Nanobody design against an ArsR family regulator

The target is an ArsR family transcriptional regulator from Epsilonproteobacteria, possibly a single domain of it. The site takes in a helix end and the loop after it, strands carrying acidic side chains, a leucine-rich patch and the C-terminal tail. All structures and binding effects described here come from computation, with no experimental measurement.

Target: MDRFLQTSGALYDETRVKILRFLLENGASCVCELQSSLDLGQSRLSRHLKILKDAGFLTSKREGKWIYYDLSKDLDPLQQCALEVIKQLPIDLPNKMKECSI

Starting nanobody: EVQLVESGGGLVQPGGSLRLSCAASGSISDVVRMAWYRQAPGKGRELVAGIRRNGGTGYADSVKGRFTISRDNAKNTLYLQMNSLRPEDTAVYYCAFRARSPTSYSSYKYWGQGTLVTVSS

Folding the sequences together gives this model.
């Protein structure tokens, strides 16, 4: 029950869906790249990343001086289905690439 | 097994040009990003240029307008055209590919062995 509600709650936000879609398209990404690509302030992005991580969608790893977020390799069936649906949504993401220095 | 092999490095005079290549051997099916990094002696590794699967590119400010990243999807090969080279461009240049795992939604990063570029009189 609790995992189901956390998953559903994490998905109930347009910005968090865009974050998930961005990671589906680009793989692991650092905070500065996500901020720039999604036009989000740092504190708002950090809150969204925490909600997604607590729900089990994301993992984080330090690479050099930056923390990178990626989709978890241990997703449950509901989470996997949600990501497949998100792949098909008509979401416009910026084409410009910014990658953090290592 | 996947291996990335850089080529095209060498010694060049200031103002010269070089073209680096990075070829993948083995099967990489879901490459989402490709990038060039460089590491000068005594310094950290820095991003030079990147390209996404959808074609979006980005460049470090220090190389913008002089370097061009491109790719050949049919050959699974990444290129870096370096024009107007300067002594501060001297570094080992590395390619990196990021690919999605075949069995999950997470991604892996693959590194090449590096190719040396020396810009000097």
């Amino acid at each position: 029950m609790d995992r189901f509600l956390q998953t559903s709650g994490a998905l109930y936000d347009e910005t968090r869906v865009k974050i998930l879609r961005f990671l589906l398209e680009n793989g692991a990404s650092c905070v500065c790249e996500l901020q720039s690509s999604l036009d989000l302030g740092q504190s708002r992005l950090s809150r969204h990343l925490k909600i997604l991580k607590d729900a089990g969608f994301l993992t984080s790893k330090r690479e050099g001086k930056w923390i990178y977020y990626d989709l978890s390799k241990d997703l449950d069936p509901l989470q996997q289905c949600a990501l497949e649906v998100i792949k098909q949504l008509p979401i416009d993401l910026p084409n410009k690439m910014k990658e953090c220095s290592i | 097994e996947v291996q990335l092999v850089e080529s095209g490095g060498g010694l060049v005079q200031p103002g010269g040009s070089l073209r680096l290549s990075c070829a993948a051997s083995g099967s990489i099916s879901d490459v989402v990003r490709m990038a060039w990094y460089r590491q000068a002696p005594g310094k950290g590794r820095e991003l030079v240029a990147g390209i996404r699967r959808n074609g979006g590119t980005g460049y470090a400010d220090s190389v913008k307008g002089r370097f061009t990243i491109s790719r050949d999807n049919a050959k699974n090969t990444l290129y870096l055209q370096m024009n107007s080279l300067r002594p501060e461009d001297t570094a080992v240049y590395y390619c990196a590919f990021r690919a999605r795992s075949p069995t999950s939604y997470s991604s892996y990063k693959y590194w090449g062995q590096g190719t040396l570029v020396t810009v000097s009189s």

Numbering is sequential along each chain, not by an antibody scheme. Mutations are always in the binder, and each variant is built on and compared with the template, the best design so far.

1. G50Q/G56N/S107D changes two CDR2 glycines that graze target M97, and a CDR3 serine that hydrogen-bonds to target D70 and the A28 backbone. Predicted affinity is lower. The pose shifts, and although Q50 bonds to target E33, binder R33 loses its salt bridge there. D107 sits near target D70, so charge repulsion probably contributes. The starting design remains the template.

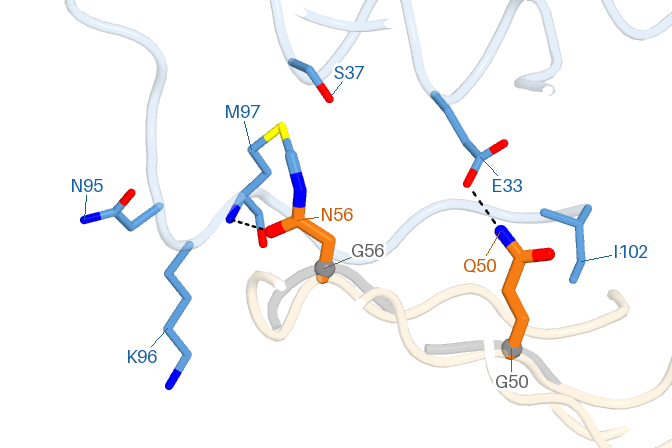
G50Q and G56N near target E33, M97 and I102, with the old binder overlaid on the new pose; old side chains are gray, new ones orange and target residues blue. The close-ups each come from a single predicted structure, whose polar contacts are dashed; the text goes by what most predictions agree on, which may be fewer bonds.

2. G50K/R52D/S107R alters G50 and S107 again, along with CDR2's R52, which bonds to target N26 and the K96 backbone. The modelled interaction gets much weaker, and no reliable pose emerges. Reversing the charge at 52 and crowding two small positions are both plausible causes.

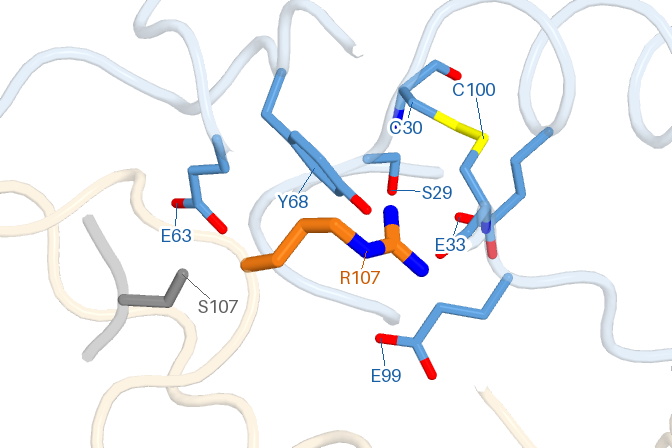
S107R overlaid on the template's pose, with target E33, E63, Y68 and E99.

3. R53H/G56V/T57V/S107H pairs the loss of the S107 hydroxyl with changes to CDR2 residues that only brush target E25, N95 and M97. Predicted affinity is far lower, with no dependable placement of the binder. Serine made the only firm contacts among these residues, which makes S107H a suspect.

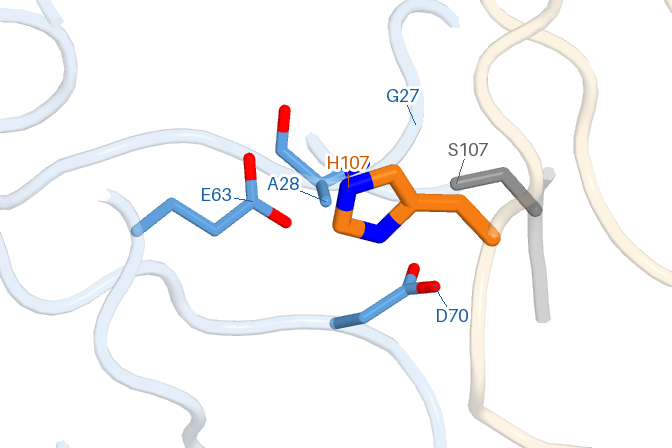
S107H overlaid on the template's pose, with target G27, A28, E63 and D70.

4. A99I/S106A/K109L lies within CDR3. A99 and K109 have no lasting target contact, while S106 lightly touches target D70, L71 and K73. The modelled interface improves, and this becomes the template. A106 packs against target K73, L109 grazes target E63, and I99 stays clear. Alanine may suit the hydrocarbon stem of the lysine, though its effect is not isolated.

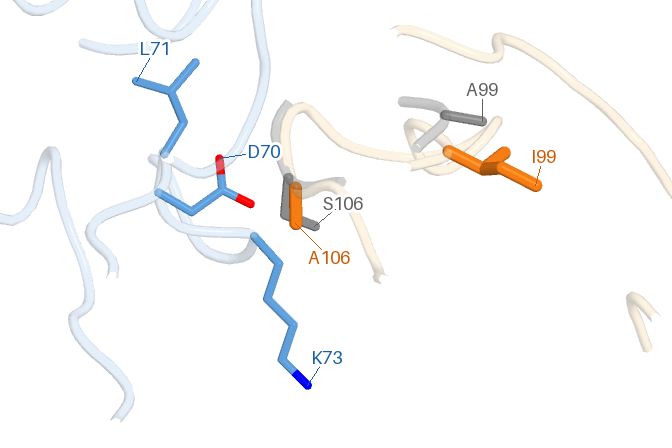
S106A and A99I, with target D70, L71 and K73.

5. R33S/G50D/T57E/Y105F changes two well-connected residues and two CDR2 positions with little or no contact. In CDR1, R33 bonds to target N26, A28 and S29 and forms salt bridges with E33 and E99. In CDR3, Y105 rests on target L24, L71, L75, Q80 and L83 and bonds to E84. The modelled interaction is much weaker, without a credible pose. Removing a positive charge and adding acids likely suits this acidic region poorly, and phenylalanine lacks tyrosine's hydroxyl.

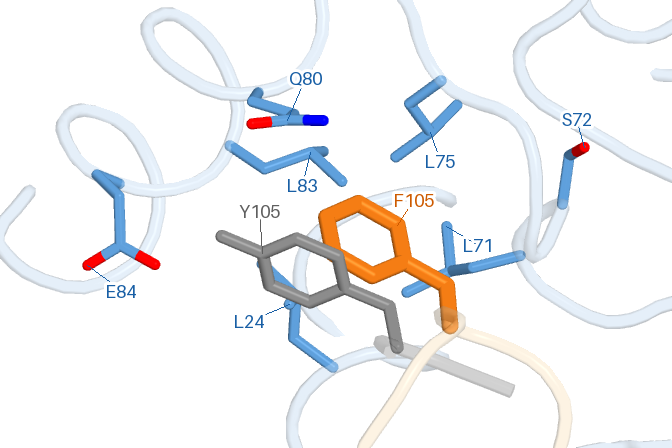
Y105F overlaid on the template's pose, with target L24, L71, L75, L83 and E84.

6. R33N/G50A shortens the same arginine and adds a methyl group at G50, which skims target E99. Predicted affinity is far lower, and the binder finds no convincing pose. Asparagine has neither the reach nor the charge for the salt bridges, although crowding at 50 could also matter.

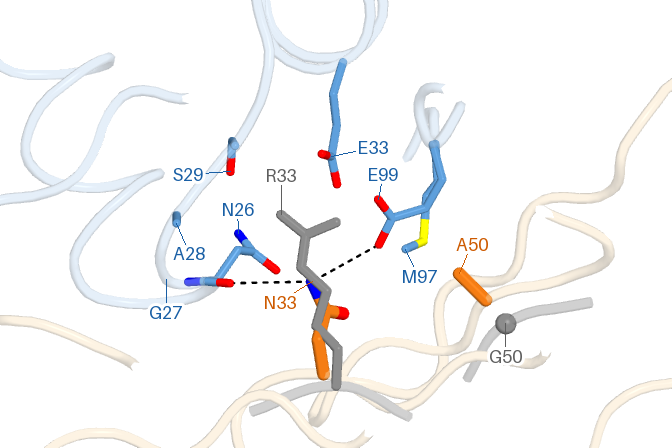
R33N and G50A, with target N26, S29, E33, M97 and E99.

7. S29D/R98K/P102S/T103N changes three binder residues with no regular contact, plus CDR3's R98, which lies against target G27 and A28 and pairs with E63. The modelled interface deteriorates sharply. K98 loses the salt bridge and bonds to the backbone of target N26 and A28, while binder R33 loses its bonds there. The lysine may compete with R33, and removing proline may loosen CDR3.

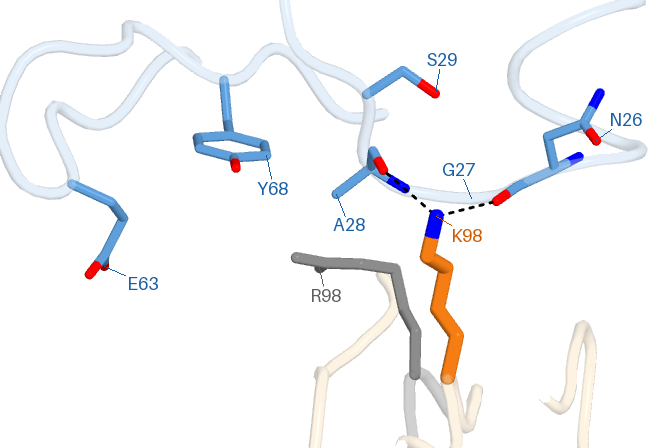
R98K, with target N26, G27, A28 and E63.

8. D30E/V32L lengthens two CDR1 side chains. D30 has no steady partner, and V32 packs against target N26. Predicted affinity is higher, so both mutations enter the template. L32 still rests on N26, E30 remains free, and binder R100 loses a bond to the target L23 backbone. The contacts do not explain the gain.

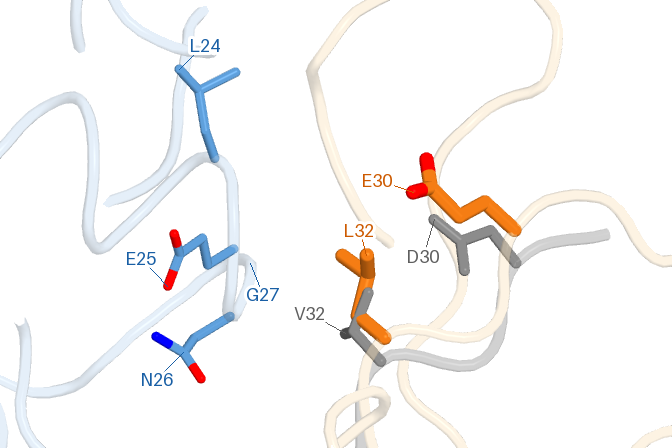
V32L and D30E, with target L24, E25, N26 and G27.

9. R98Y/Y105L replaces the arginine against target G27 and A28 and the tyrosine in the leucine patch. The modelled interaction gets far weaker. Of those partners, Y98 keeps only A28. L105 reaches just target L24 and L83, with no bond to E84. Hydrophobicity alone seems insufficient here, since leucine covers less of the patch and has no polar tip.

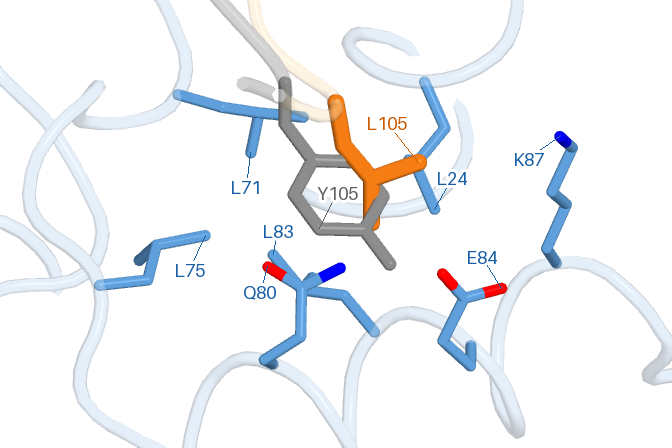
Y105L, with target L24, L71, L75, L83 and E84.

10. G56N/S104R/S107P alters G56, which brushes target N95, S104, which packs against target K73, and the hydrogen-bonding S107. Predicted affinity is much lower. In a shifted pose, R104 pairs with target E63, but binder R33 loses its bonds to the target N26–S29 loop. Proline has neither a hydroxyl nor a backbone NH, which probably explains why the bonds to target D70 vanish.

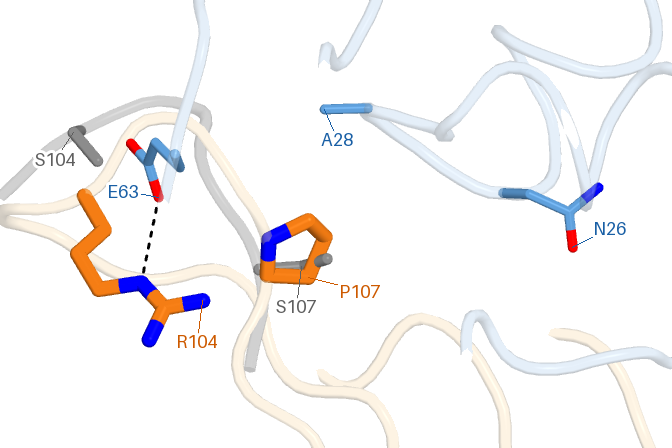
S107P and S104R near target N26, A28 and E63, with the old binder overlaid on the new pose.

11. M34Q/A106G changes a CDR1 methionine that grazes target M97 and the alanine against target K73. The modelled interface deteriorates greatly. Q34 has no stable contact, G106 only skims K73, and binder W111 leaves target I102. Glycine may make CDR3 too flexible, and since position 34 usually faces the nanobody core, glutamine could disturb the fold.

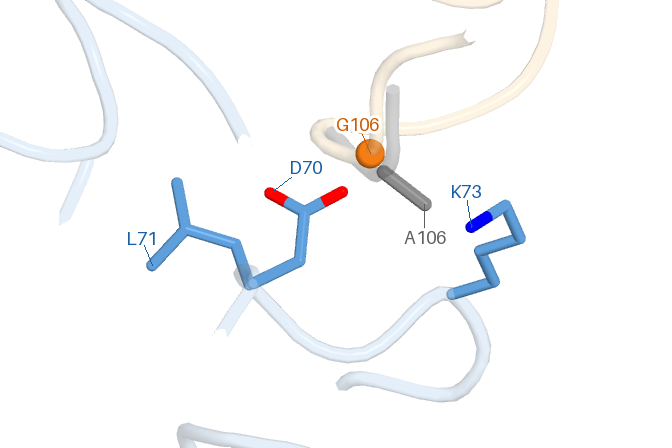
A106G, with target D70, L71 and K73.

12. R53K/S101T/S104T makes conservative changes at binder R53 and S101, both without steady contacts, and at S104 beside target K73. Predicted affinity is about the same, and the template stays. K53 and T101 remain free, and T104 lightly touches target S72 and K73. These peripheral positions appear to tolerate similar side chains.

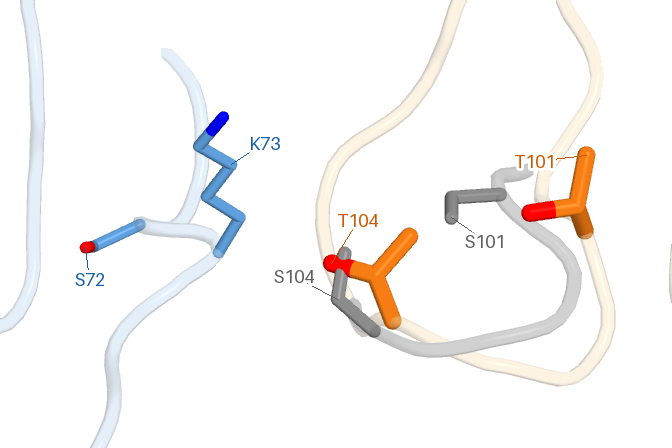
S104T and S101T, with target S72 and K73.

13. S104T/Y105W/A106T/S107I rewrites the CDR3 stretch that meets target K73, the leucine patch and D70. The modelled interaction is far weaker. The pose moves: W105 leaves the patch for target K73, and I107 lies on target Y68 without the serine's hydrogen bonds. The larger side chains at 105–107 probably do not fit the original arrangement.

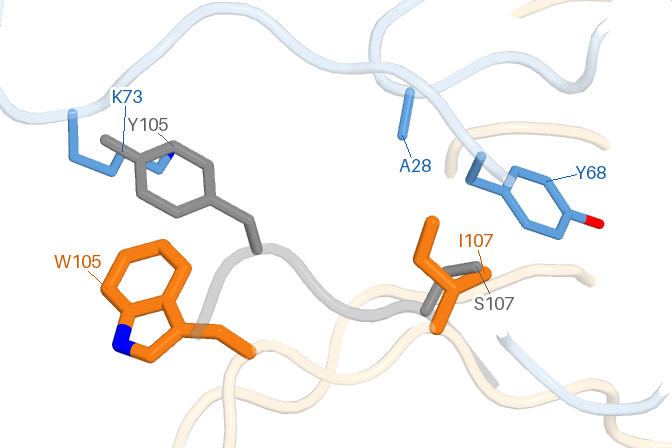
Y105W and S107I near target A28, Y68 and K73, with the old binder overlaid on the new pose.

14. L32T/G50F/R52M/Y105M changes L32 on target N26, G50 beside target M97, and Y105 in the patch. It also replaces R52, which in this template contacts target F22, N26, E33 and the tail. Predicted affinity is far lower, and no trustworthy pose results. Methionine at 105 lacks both ring and hydroxyl, and phenylalanine may crowd position 50, but the causes cannot be separated.

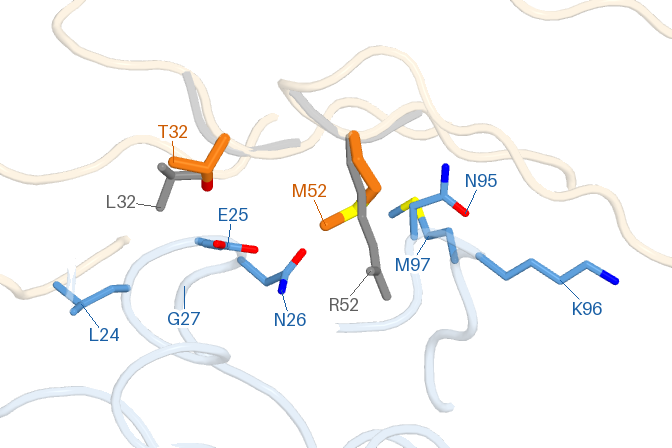
R52M and L32T overlaid on the template's pose, with target E25, N26, K96 and M97.

15. R53K/S104T/Y108T combines mutations at two residues without persistent contacts, R53 and CDR3's Y108, with one at S104 against target K73. The modelled interface is essentially unchanged, so the template is kept. T104 packs against K73 while the other two stay clear, suggesting that the ring at 108 is dispensable.

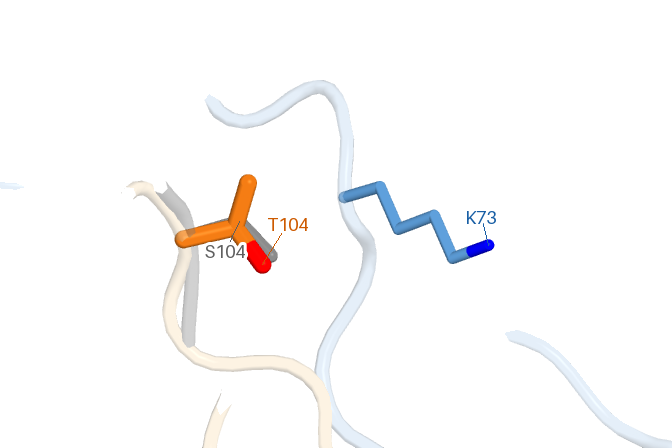
S104T, with target K73.

16. Y108W/L109Y enlarges two CDR3 residues that have no consistent target partner in this template. The modelled interaction gets much weaker. Y109 gains a hydrogen bond to target E99, but binder R52 loses its salt bridge to target E33 and A106 no longer packs against target K73. The added bulk may distort the loop, outweighing the new bond.

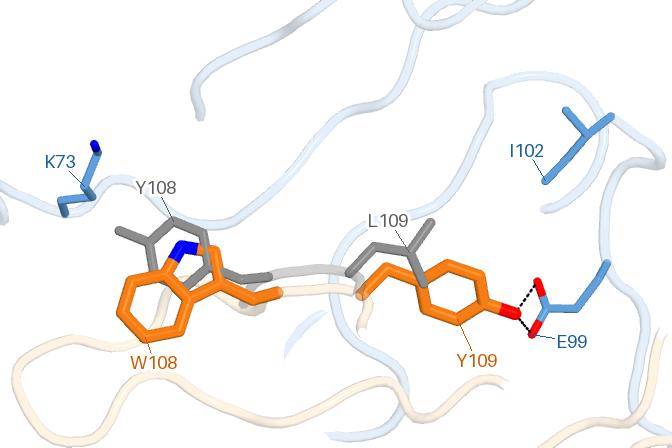
L109Y and Y108W, with target K73, E99 and I102.

17. R52H/S101T/S104T/Y108T replaces the arginine that spans target F22, N26, E33 and the tail, and puts threonines at S104, beside target K73, and the non-contacting S101 and Y108. Predicted affinity is higher, making this the template. H52 bonds to target N26 and the E25 backbone, binder Y105 adds packing against target E84, and binder R33 loses its salt bridge to target E99. The threonines appeared in the neutral variants 12 and 15, which points to histidine fitting the helix end well, though it is never tested alone.

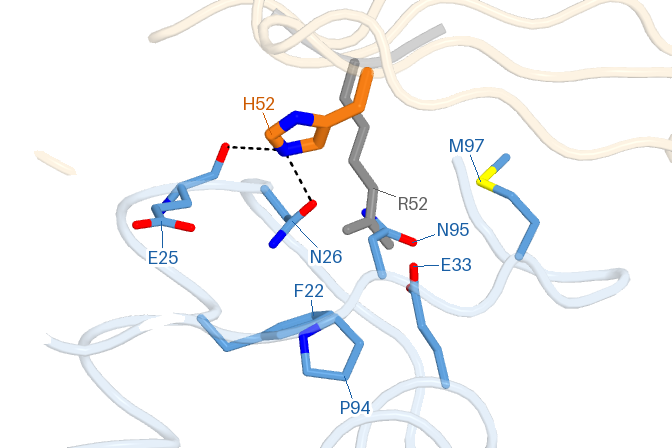
R52H, with target F22, E25, N26, E33 and M97.

18. R33K/T104S/L109I changes R33, now bonded to target N26, A28, S29, E33 and S101, along with T104 on target K73 and L109 on target I102. The modelled interface deteriorates severely. K33 keeps the salt bridge to E33 but loses the bonds to S29 and the S101 backbone. S104 only grazes K73, and I109 still packs against I102. Charge alone seems inadequate at 33, where arginine's branched head can reach more partners.

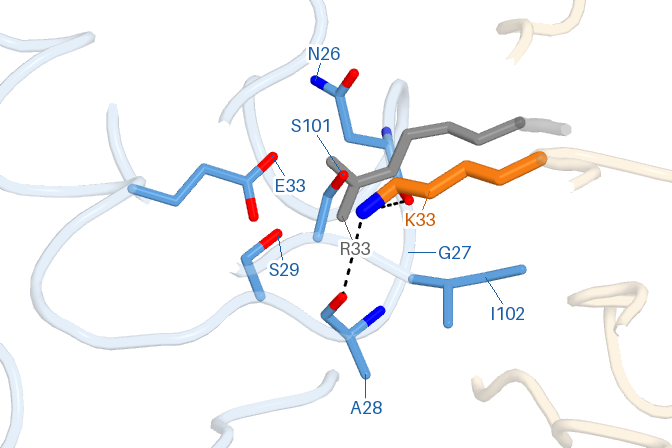
R33K, with target N26, A28, S29, E33 and S101.

19. R33S/R98K/T104S changes R33 and T104 again, together with R98, which rests on target G27, A28 and I102. Predicted affinity is far lower. S33 merely packs against target M97, and binder L32 leaves target N26. K98 bonds to the backbone of target N26 and A28, as in variant 7, but apparently cannot replace the arginine network.

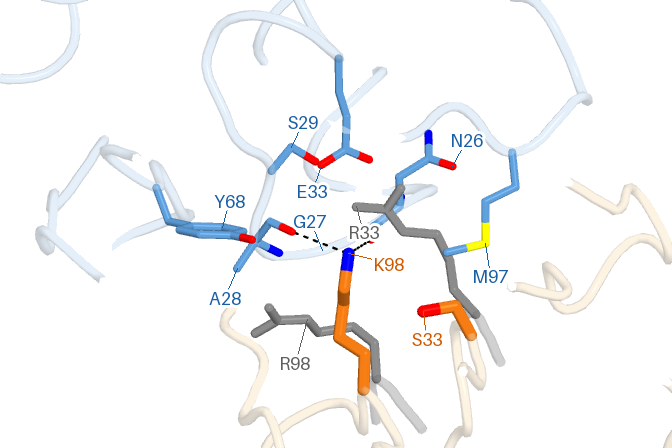
R98K and R33S, with target N26, A28, S29, E33 and M97.

The best design is variant 17, which carries D30E/V32L/R52H/A99I/S101T/S104T/S106A/Y108T/K109L. Its predicted affinity is far higher than that of the start, and its interface is modelled with confidence.

Final nanobody: EVQLVESGGGLVQPGGSLRLSCAASGSISEVLRMAWYRQAPGKGRELVAGIHRNGGTGYADSVKGRFTISRDNAKNTLYLQMNSLRPEDTAVYYCAFRIRTPTTYASTLYWGQGTLVTVSS

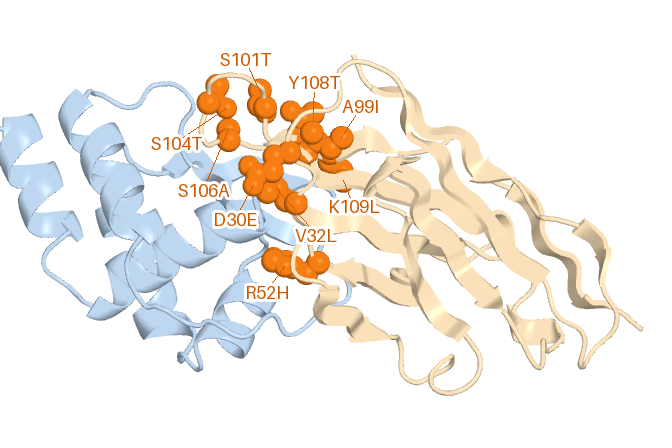
The final complex, with the target pale blue, the binder pale orange and side chains that differ from the start as orange spheres.

The predictions favor keeping four binder residues. R33 supplies charge and hydrogen bonds to the target N26–S29 loop and E33, and R98 lies along target G27, A28 and I102. Y105 covers the leucine patch with its ring and bonds to target E84, while S107 offers a small side chain and hydrogen bonds to target A28 and D70. Every variant replacing one of these has lower predicted affinity, although each also carries other mutations.

Around them, the models favor leucine at 32 and histidine at 52 against target N26, threonine or serine at 104 and alanine at 106 against target K73, and leucine at 109 against target I102. They disfavor any tested replacement of binder G50, acid or bulk at 107, glycine at 106 combined with a polar residue at 34, and paired large rings at 108 and 109. A new hydrogen bond or salt bridge appears to be worth little when the existing anchors are displaced.